The target is a YtkA-like domain-containing protein from Desulfococcus, or possibly one domain of it. Its site consists mostly of loops, where methionines and valines offer nonpolar surface alongside charged and polar groups.

Target sequence: MMHHVRIISACLATAGIFVYLATLRPDQAPRTSSGVMQNCDIQRGPCTQPLGSGSATLEILPRPVRAMRDLTFRITLAVDPADGSTLSAPPYIDLDMPDMFMGYNRVHLTPERPGIWSGTGVIVRCPSGIPTWKAVLTVPDTGETVFVFDVRY

Starting minibinder, 63 residues: GYYFFFFTYDRDDVEEDEEIEDSEAFREVREENPEAFGGEGEWYYYLSESLNRYYFAYFYYAP

The predicted pose of the binder on its target:
């Protein structure tokens, strides 16, 4: 018997199309500006950014952080309470490029241990060669912060 | 300039023996963006076995 891959939901494809139609800017995505706003050397180690009155630290593994592979996104929260036990919902990461709208790419996080959250995500290759990506961390009831880093293709 | 298309879907939503570019989801992307698929674009995909998900990226150049 041939095992066929089925297209089960037009909703998933349609939702992707709607989000992505907003990215069809025929006047092209601009080149990254001179600063690229990189705030995270993720290839060398964890990165820390302010979040609310505390901070969040992102590490992406394995290094080198490459596109087109399973990546573990690990978040260490230094917020009150540090273990996240009072959060109304789990934190999550939205992956995108700074100067280019791409479709929905969310990394769902689950507790690894008190104060440490992790999840698996994928960064896709950008054929333009632009290596700059961002991870927008949202912690419900606390705030959000942005990590801007380079990936390897 | 270059333009990107990104989308994902569950591996179970795609027939195993079907070429990904023949899938219903990808066909819908092509139909909505005929100028991108007229032979001047390239696309890539990755299968995450741990997430049981396909990840697609497609780009094209429009002057």
């Amino acid at each position: 018997m041939m095992h066929h891959v089925r297209i089960i939901s037009a909703c998933l494809a349609t939702a992707g199309i709607f989000v992505y139609l907003a990215t069809l800017r025929p006047d092209q995505a601009p080149r990254t500006s001179s600063g690229v706003m990189q705030n995270c050397d993720i290839q060398r180690g964890p990165c820390t950014q302010p979040l609310g009155s505390g901070s969040a630290t992102l590490e992406i593994l394995p290094r080198p952080v490459r596109a087109m592979r399973d990546l573990t996104f690990r978040i260490t929260l230094a917020v009150d309470p540090a273990d996240g036990s009072t959060l109304s919902a789990p934190p999550y990461i939205d992956l995108d490029m700074p100067d280019m709208f791409m479709g929905y790419n969310r990394v769902h996080l689950t507790p690894e241990r008190p104060g440490i959250w992790s999840g698996t995500g994928v960064i896709v290759r950008c054929p333009s060669g632009i290596p700059t990506w961002k991870a927008v961390l949202t912690v419900p009831d606390t705030g959000e912060t942005v990590f801007v880093f380079d990936v390897r293709y | 300039g270059y333009y990107f298309f990104f989308f994902t879907y569950d591996r179970d939503d795609v027939e195993e023996d079907e070429e990904i570019e023949d899938s219903e989801a990808f066909r819908e992307v092509r139909e909505e963006n005929p100028e991108a698929f007229g032979g001047e674009g390239e696309w890539y995909y990755y299968l995450s076995e741990s997430l049981n998900r396909y990840y697609f990226a497609y780009f094209y150049y429009a002057p």

All structures and binding outcomes here are computed predictions, and none has been measured in an experiment.

At the start, the binder's first strand sets Phe4 against target Met100, Met102, Cys126 and Pro127, with binder Phe6 alongside. On its second strand, Tyr44 meets target Arg125 and Pro127, while Tyr46 and Ser48 hydrogen-bond to target Asp70.

In trial 1, the Phe4Leu variant is predicted to engage the target far more strongly than the starting design. Where phenylalanine only packs, leucine forms backbone-to-backbone hydrogen bonds with target Met100 and Met102 and rests against target Trp133. The pose shifts, bringing binder Tyr3 and Phe5 onto target Met102 too. A smaller, more flexible side chain plausibly lets the backbones pair as neighbouring strands do. This design becomes the running best.

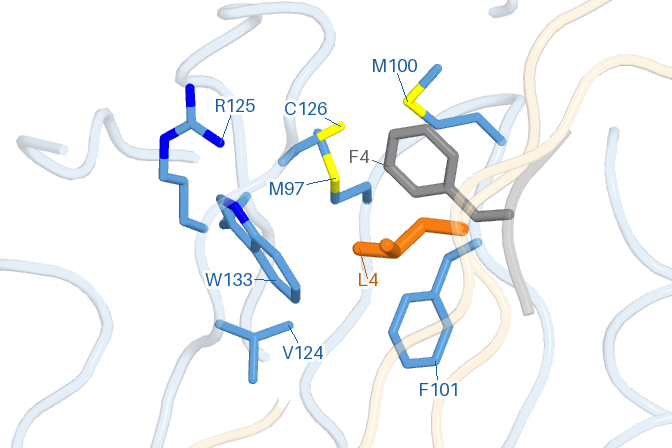
Phe4Leu, with the old side chain gray, the new one orange, and target residues including Met100 and Trp133 blue. Only one of the repeated predictions is pictured each time, with dashes for its possible hydrogen bonds; the text goes by what most predictions agree on, which may be fewer bonds.

Carrying Glu35Asp in trial 2, the binder forms a modelled interaction that roughly matches that of the running best. Neither acid makes lasting contact with the target from this loop, and the mutation is not kept.

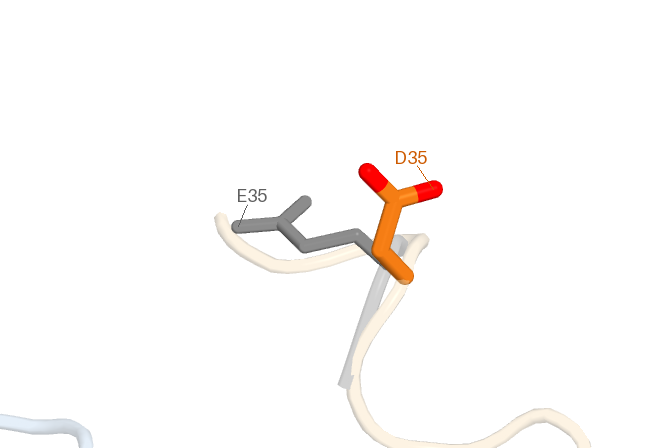
Glu35Asp, with the old binder laid onto the new pose and no target residue near enough to draw.

Should the binder carry Asp13Tyr/Tyr46Glu, as in trial 3, its predicted affinity falls sharply. Binder Asp13, in a loop, only grazes the target, but Tyr46 lies against target Met68, Arg69 and Val122 and hydrogen-bonds to Asp70. Glutamate would remove the ring and bring negative charge near that aspartate. This remains an inference, since two residues change and the variant cannot be placed reliably. Both mutations are dropped.

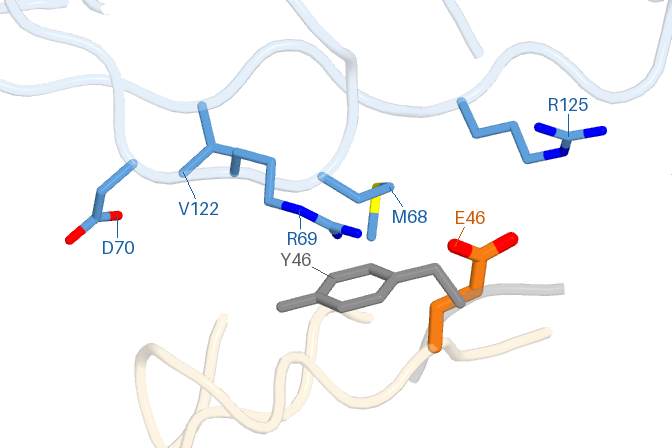
Tyr46Glu, with target Met68, Arg69, Asp70 and Val122.

Under Ala25Ser/Tyr44Ile/Tyr60Gln in trial 4, computed affinity moves downward. Isoleucine at binder position 44 still touches target Met68 and Pro127 and adds Val124, but loses tyrosine's packing and hydrogen bond with Arg125. Binder Leu4 also loses its backbone bond to target Met100. Neither Ser25, in the binder's helix, nor Gln60, in its third strand, holds a contact. No single mutation can be blamed, and none is kept.

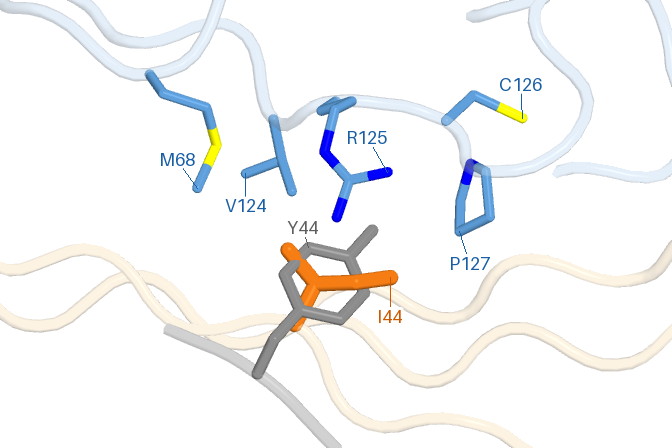
Tyr44Ile, with target Met68, Val124, Arg125 and Pro127.

In trial 5, Phe6Val/Ala57Ser is predicted to favor complex formation. Binder Val6 gives up packing on target Tyr104 and Val124 but adds a backbone bond to Tyr104, beside the existing one to Met102. On the binder's third strand, Ser57 touches target Val124 more lightly than alanine does. The longer backbone pairing may explain the gain, though neither mutation is tested alone. Both join the running best.

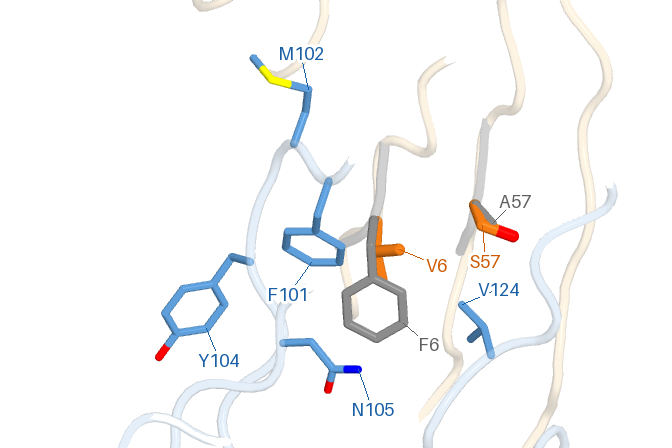
Phe6Val/Ala57Ser, with the old binder laid onto the new pose, beside target Phe101, Met102, Tyr104 and Val124.

The Glu19Thr/Glu42Thr/Pro63Arg variant of trial 6 is expected to engage the target about as strongly as the running best. Binder Thr42, on the second strand, picks up target Ile17, outside the main site. In the binder's loops, position 19 loses a faint contact with target Arg6 and position 63 stays free. The set is discarded.

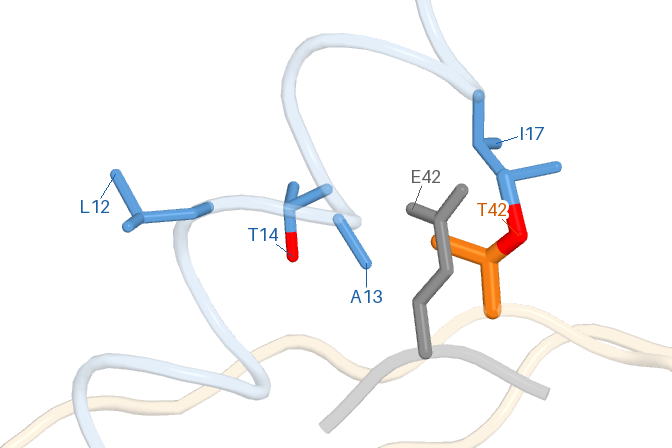
Glu42Thr, with target Leu12, Ala13, Thr14 and Ile17.

With Arg53Ala in trial 7, the modelled interaction is weaker than that of the running best. The binder adopts a different pose, yet neither side chain at this third-strand position steadily touches the target, so direct contacts do not explain the loss. Arginine stays.

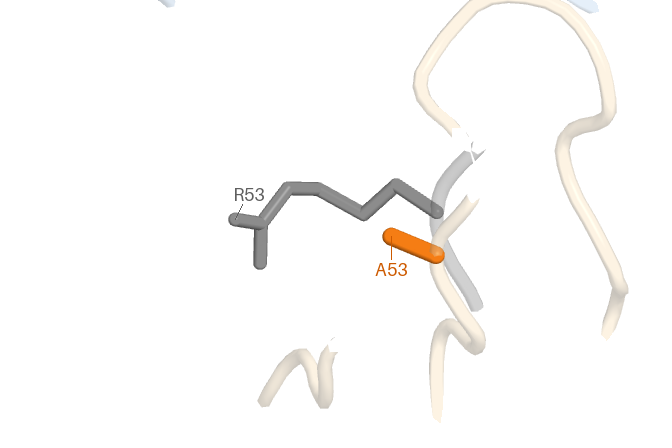
Arg53Ala, with the old binder laid onto the new pose and no target residue within drawing range.

If the binder carries Tyr3Arg, as in trial 8, its predicted affinity holds about steady. Both first-strand residues lie against target Met100 and Met102, suggesting that arginine's long hydrocarbon stem can stand in for the ring. Tyrosine is retained.

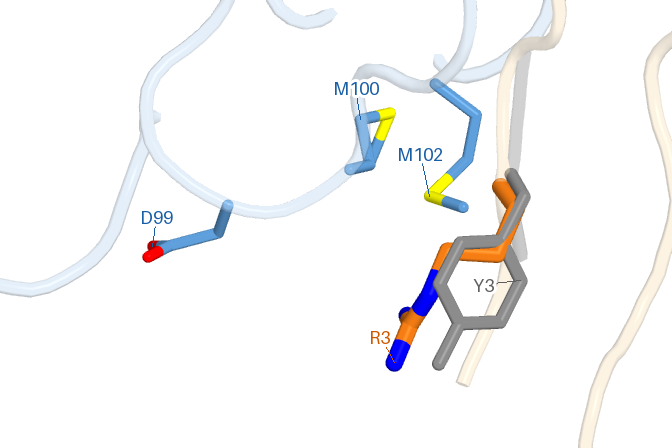
Tyr3Arg, with the old binder laid onto the new pose, near target Asp99, Met100 and Met102.

Under Phe5Leu/Tyr9Ile/Ser50Glu in trial 9, computed affinity moves upward. Binder loop residue 50 trades a hydrogen bond with target Asp70 for packing and a hydrogen bond with target Thr120, although its new charge sits near that aspartate. On the binder's first strand, Leu5 keeps target Met102 but loses Gly103, and position 9 remains out of contact. Binder Val6 regains target Val124, and binder Glu42 reaches target Pro127. These additions may outweigh the repulsion, but the credit cannot be divided. All three mutations carry forward.

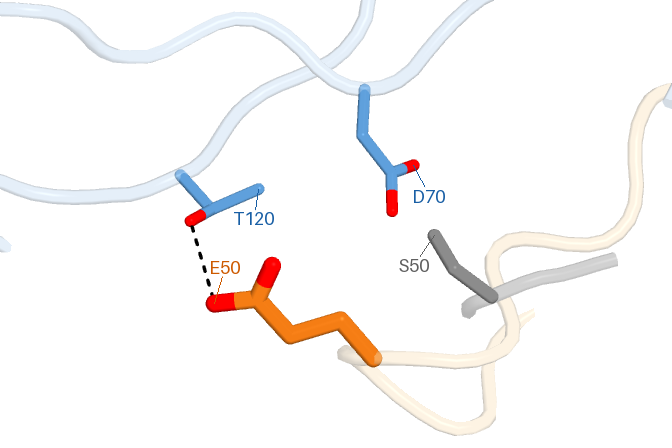
Ser50Glu, with target Asp70 and Thr120.

In trial 10, Tyr55Glu is predicted to leave complex formation essentially unaffected. This third-strand residue loses target Asn105 but still leans on target Val122, so its ring appears dispensable. The running best is unchanged.

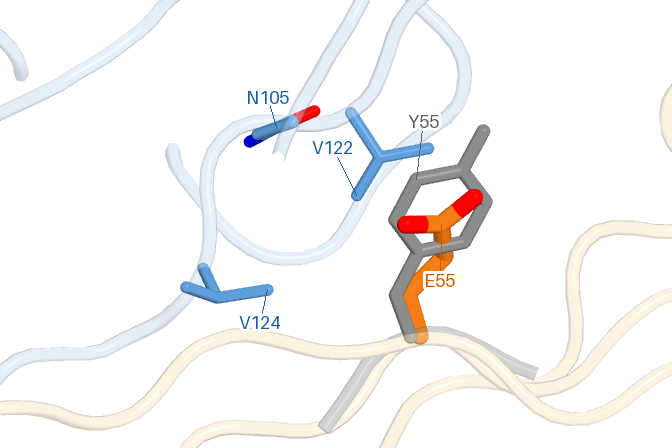
Tyr55Glu, with target Asn105, Val122 and Val124.

The Tyr60Thr variant of trial 11 is modelled as engaging the target less strongly than the running best. Tyrosine merely brushes target Met102, and threonine makes no lasting contact. As the pose shifts, binder Leu4, Glu42 and Tyr46 lose packing on target Met100, Pro127 and Asp70, respectively. Binder Tyr60 may therefore support the interface indirectly, which would also fit trial 4. It is retained.

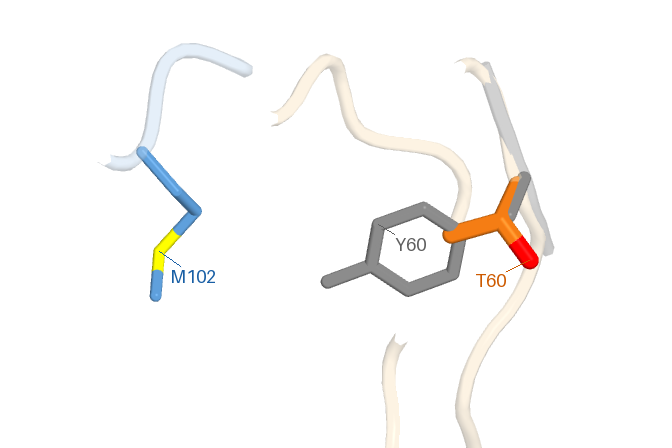
Tyr60Thr, with target Met102.

Carrying Trp43Leu/Glu49Pro in trial 12, the binder forms a stronger predicted interaction than the running best does. Its second-strand position 43 loses a glancing contact with target Val5, while loop position 49 still only skims target Asp70. Binder Glu50 gains a backbone hydrogen bond to that aspartate. Proline may help by stiffening the loop and removing a negative charge, though its effect is not isolated. Both mutations are kept.

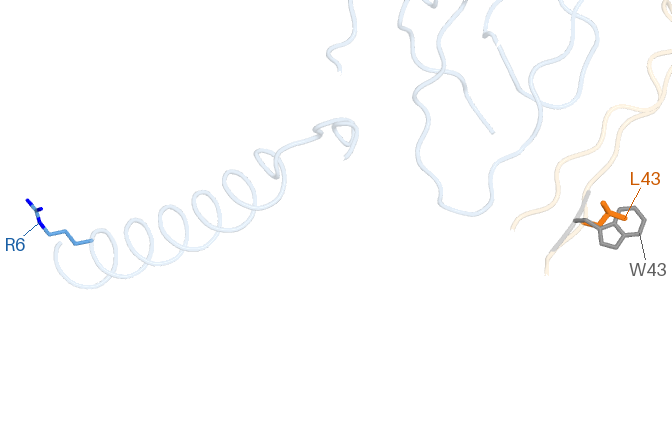
Trp43Leu, with target Arg6.

Should the binder carry Leu4Met, as in trial 13, its expected affinity stays about level. Methionine preserves the backbone bonds to target Met100 and Met102 and the packing against Cys126 and Trp133, consistent with a preference for nonaromatic hydrophobic side chains here. Leucine remains.

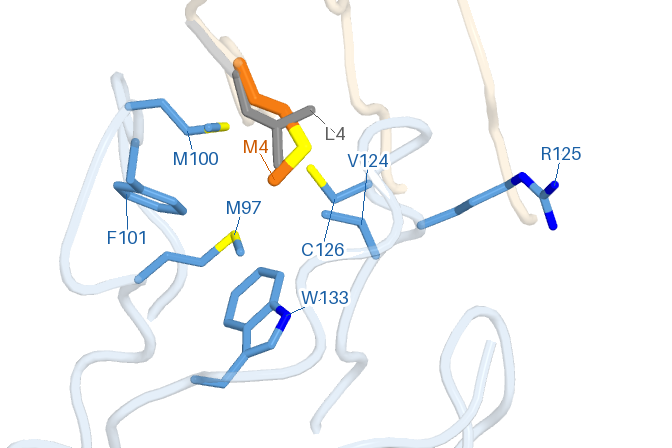
Leu4Met, with target Met100, Cys126 and Trp133.

Under Tyr46Lys/Phe59Gln in trial 14, modelled affinity declines. Binder Lys46 touches target Met68 and bonds to its backbone, but loses Arg69, Asp70 and Val122, despite a charge that might suit the aspartate. On the binder's third strand, Gln59 exchanges packing on target Cys126 and Ser128 for contact with Met100 and hydrogen bonds to Ser128. The new polar bonds apparently cannot repay the lost aromatic packing, though either mutation could be responsible. Neither is adopted.

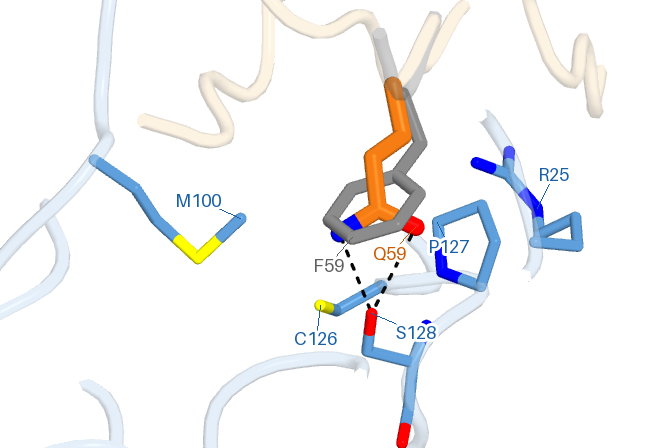
Phe59Gln, with the old binder laid onto the new pose, near target Met100, Cys126, Pro127 and Ser128.

In trial 15, Pro49Val makes little predicted difference to complex formation. The light touch on target Asp70 disappears, as does binder Glu50's backbone bond to it. Neither that bond nor proline's rigidity therefore seems essential to the gain in trial 12, leaving charge removal or Trp43Leu as candidates. Proline stays.

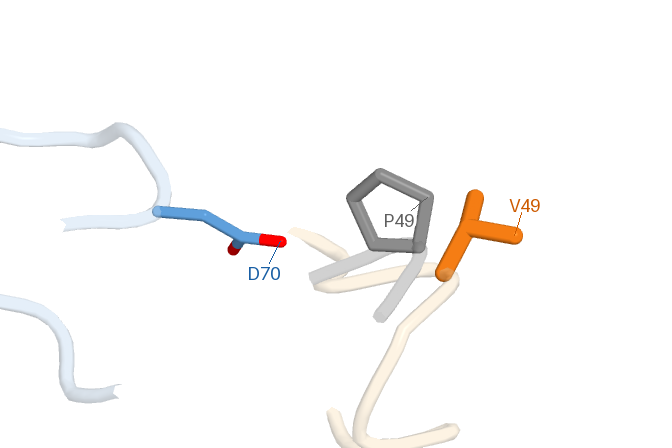
Pro49Val, with target Asp70.

The Tyr46Phe variant of trial 16 is predicted to engage the target about as strongly as the running best. Without the hydroxyl, the hydrogen bonds to target Asp70 vanish, but the ring still covers target Met68, Arg69 and Val122. The ring thus seems to be the important part, in keeping with trials 3 and 14. The mutation is not carried forward.

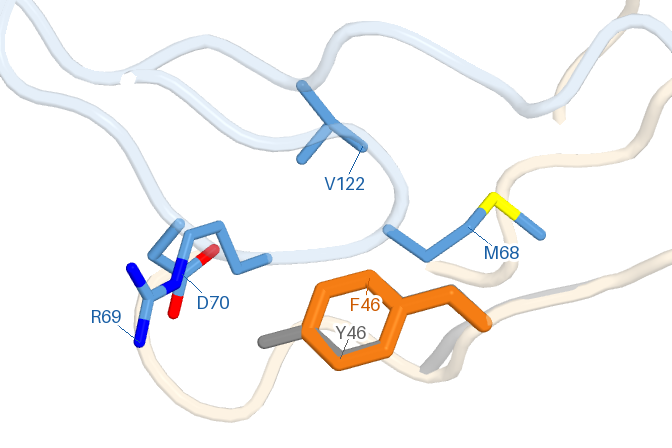
Tyr46Phe, with target Met68, Arg69, Asp70 and Val122.

The best design overall comes from trial 12. It carries Phe4Leu/Phe5Leu/Phe6Val/Tyr9Ile/Trp43Leu/Glu49Pro/Ser50Glu/Ala57Ser, has a confidently modelled interface, and is predicted to bind far better than the start.

Its sequence: GYYLLVFTIDRDDVEEDEEIEDSEAFREVREENPEAFGGEGELYYYLSPELNRYYFSYFYYAP

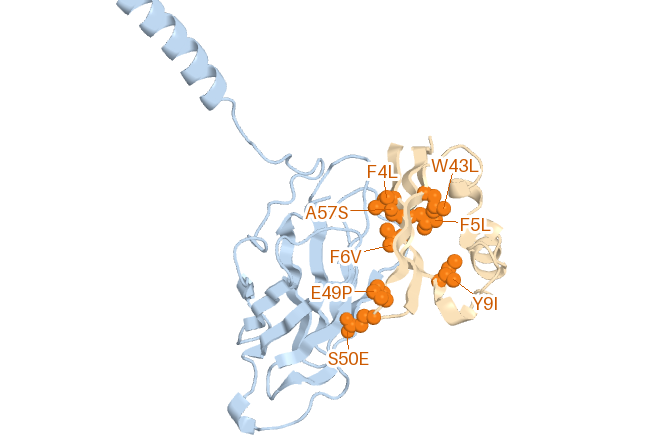
The whole final complex, with the target pale blue, the binder pale orange, and side chains that differ from the start as orange spheres.

The predictions favor a binder whose first strand pairs with the backbone of target Met100, Met102 and Tyr104. The clearest preference is for leucine or methionine over phenylalanine at binder position 4. Valine at 6 also suits this pairing, though it is tested only together with serine at 57. Elsewhere on the binder, they favor an aromatic ring at 46 against target Met68, Arg69 and Val122. Evidence from combined mutations more tentatively supports tyrosine at 44 and phenylalanine at 59 around target Pro127, glutamate at 50 reaching target Thr120, and an uncharged residue at 49.

Binder positions 3 and 55 tolerate the charged replacements tried, whereas either charge at 46 looks best avoided. The predictions also argue against trimming binder Arg53 or Tyr60, which matter despite having little or no direct contact with the target.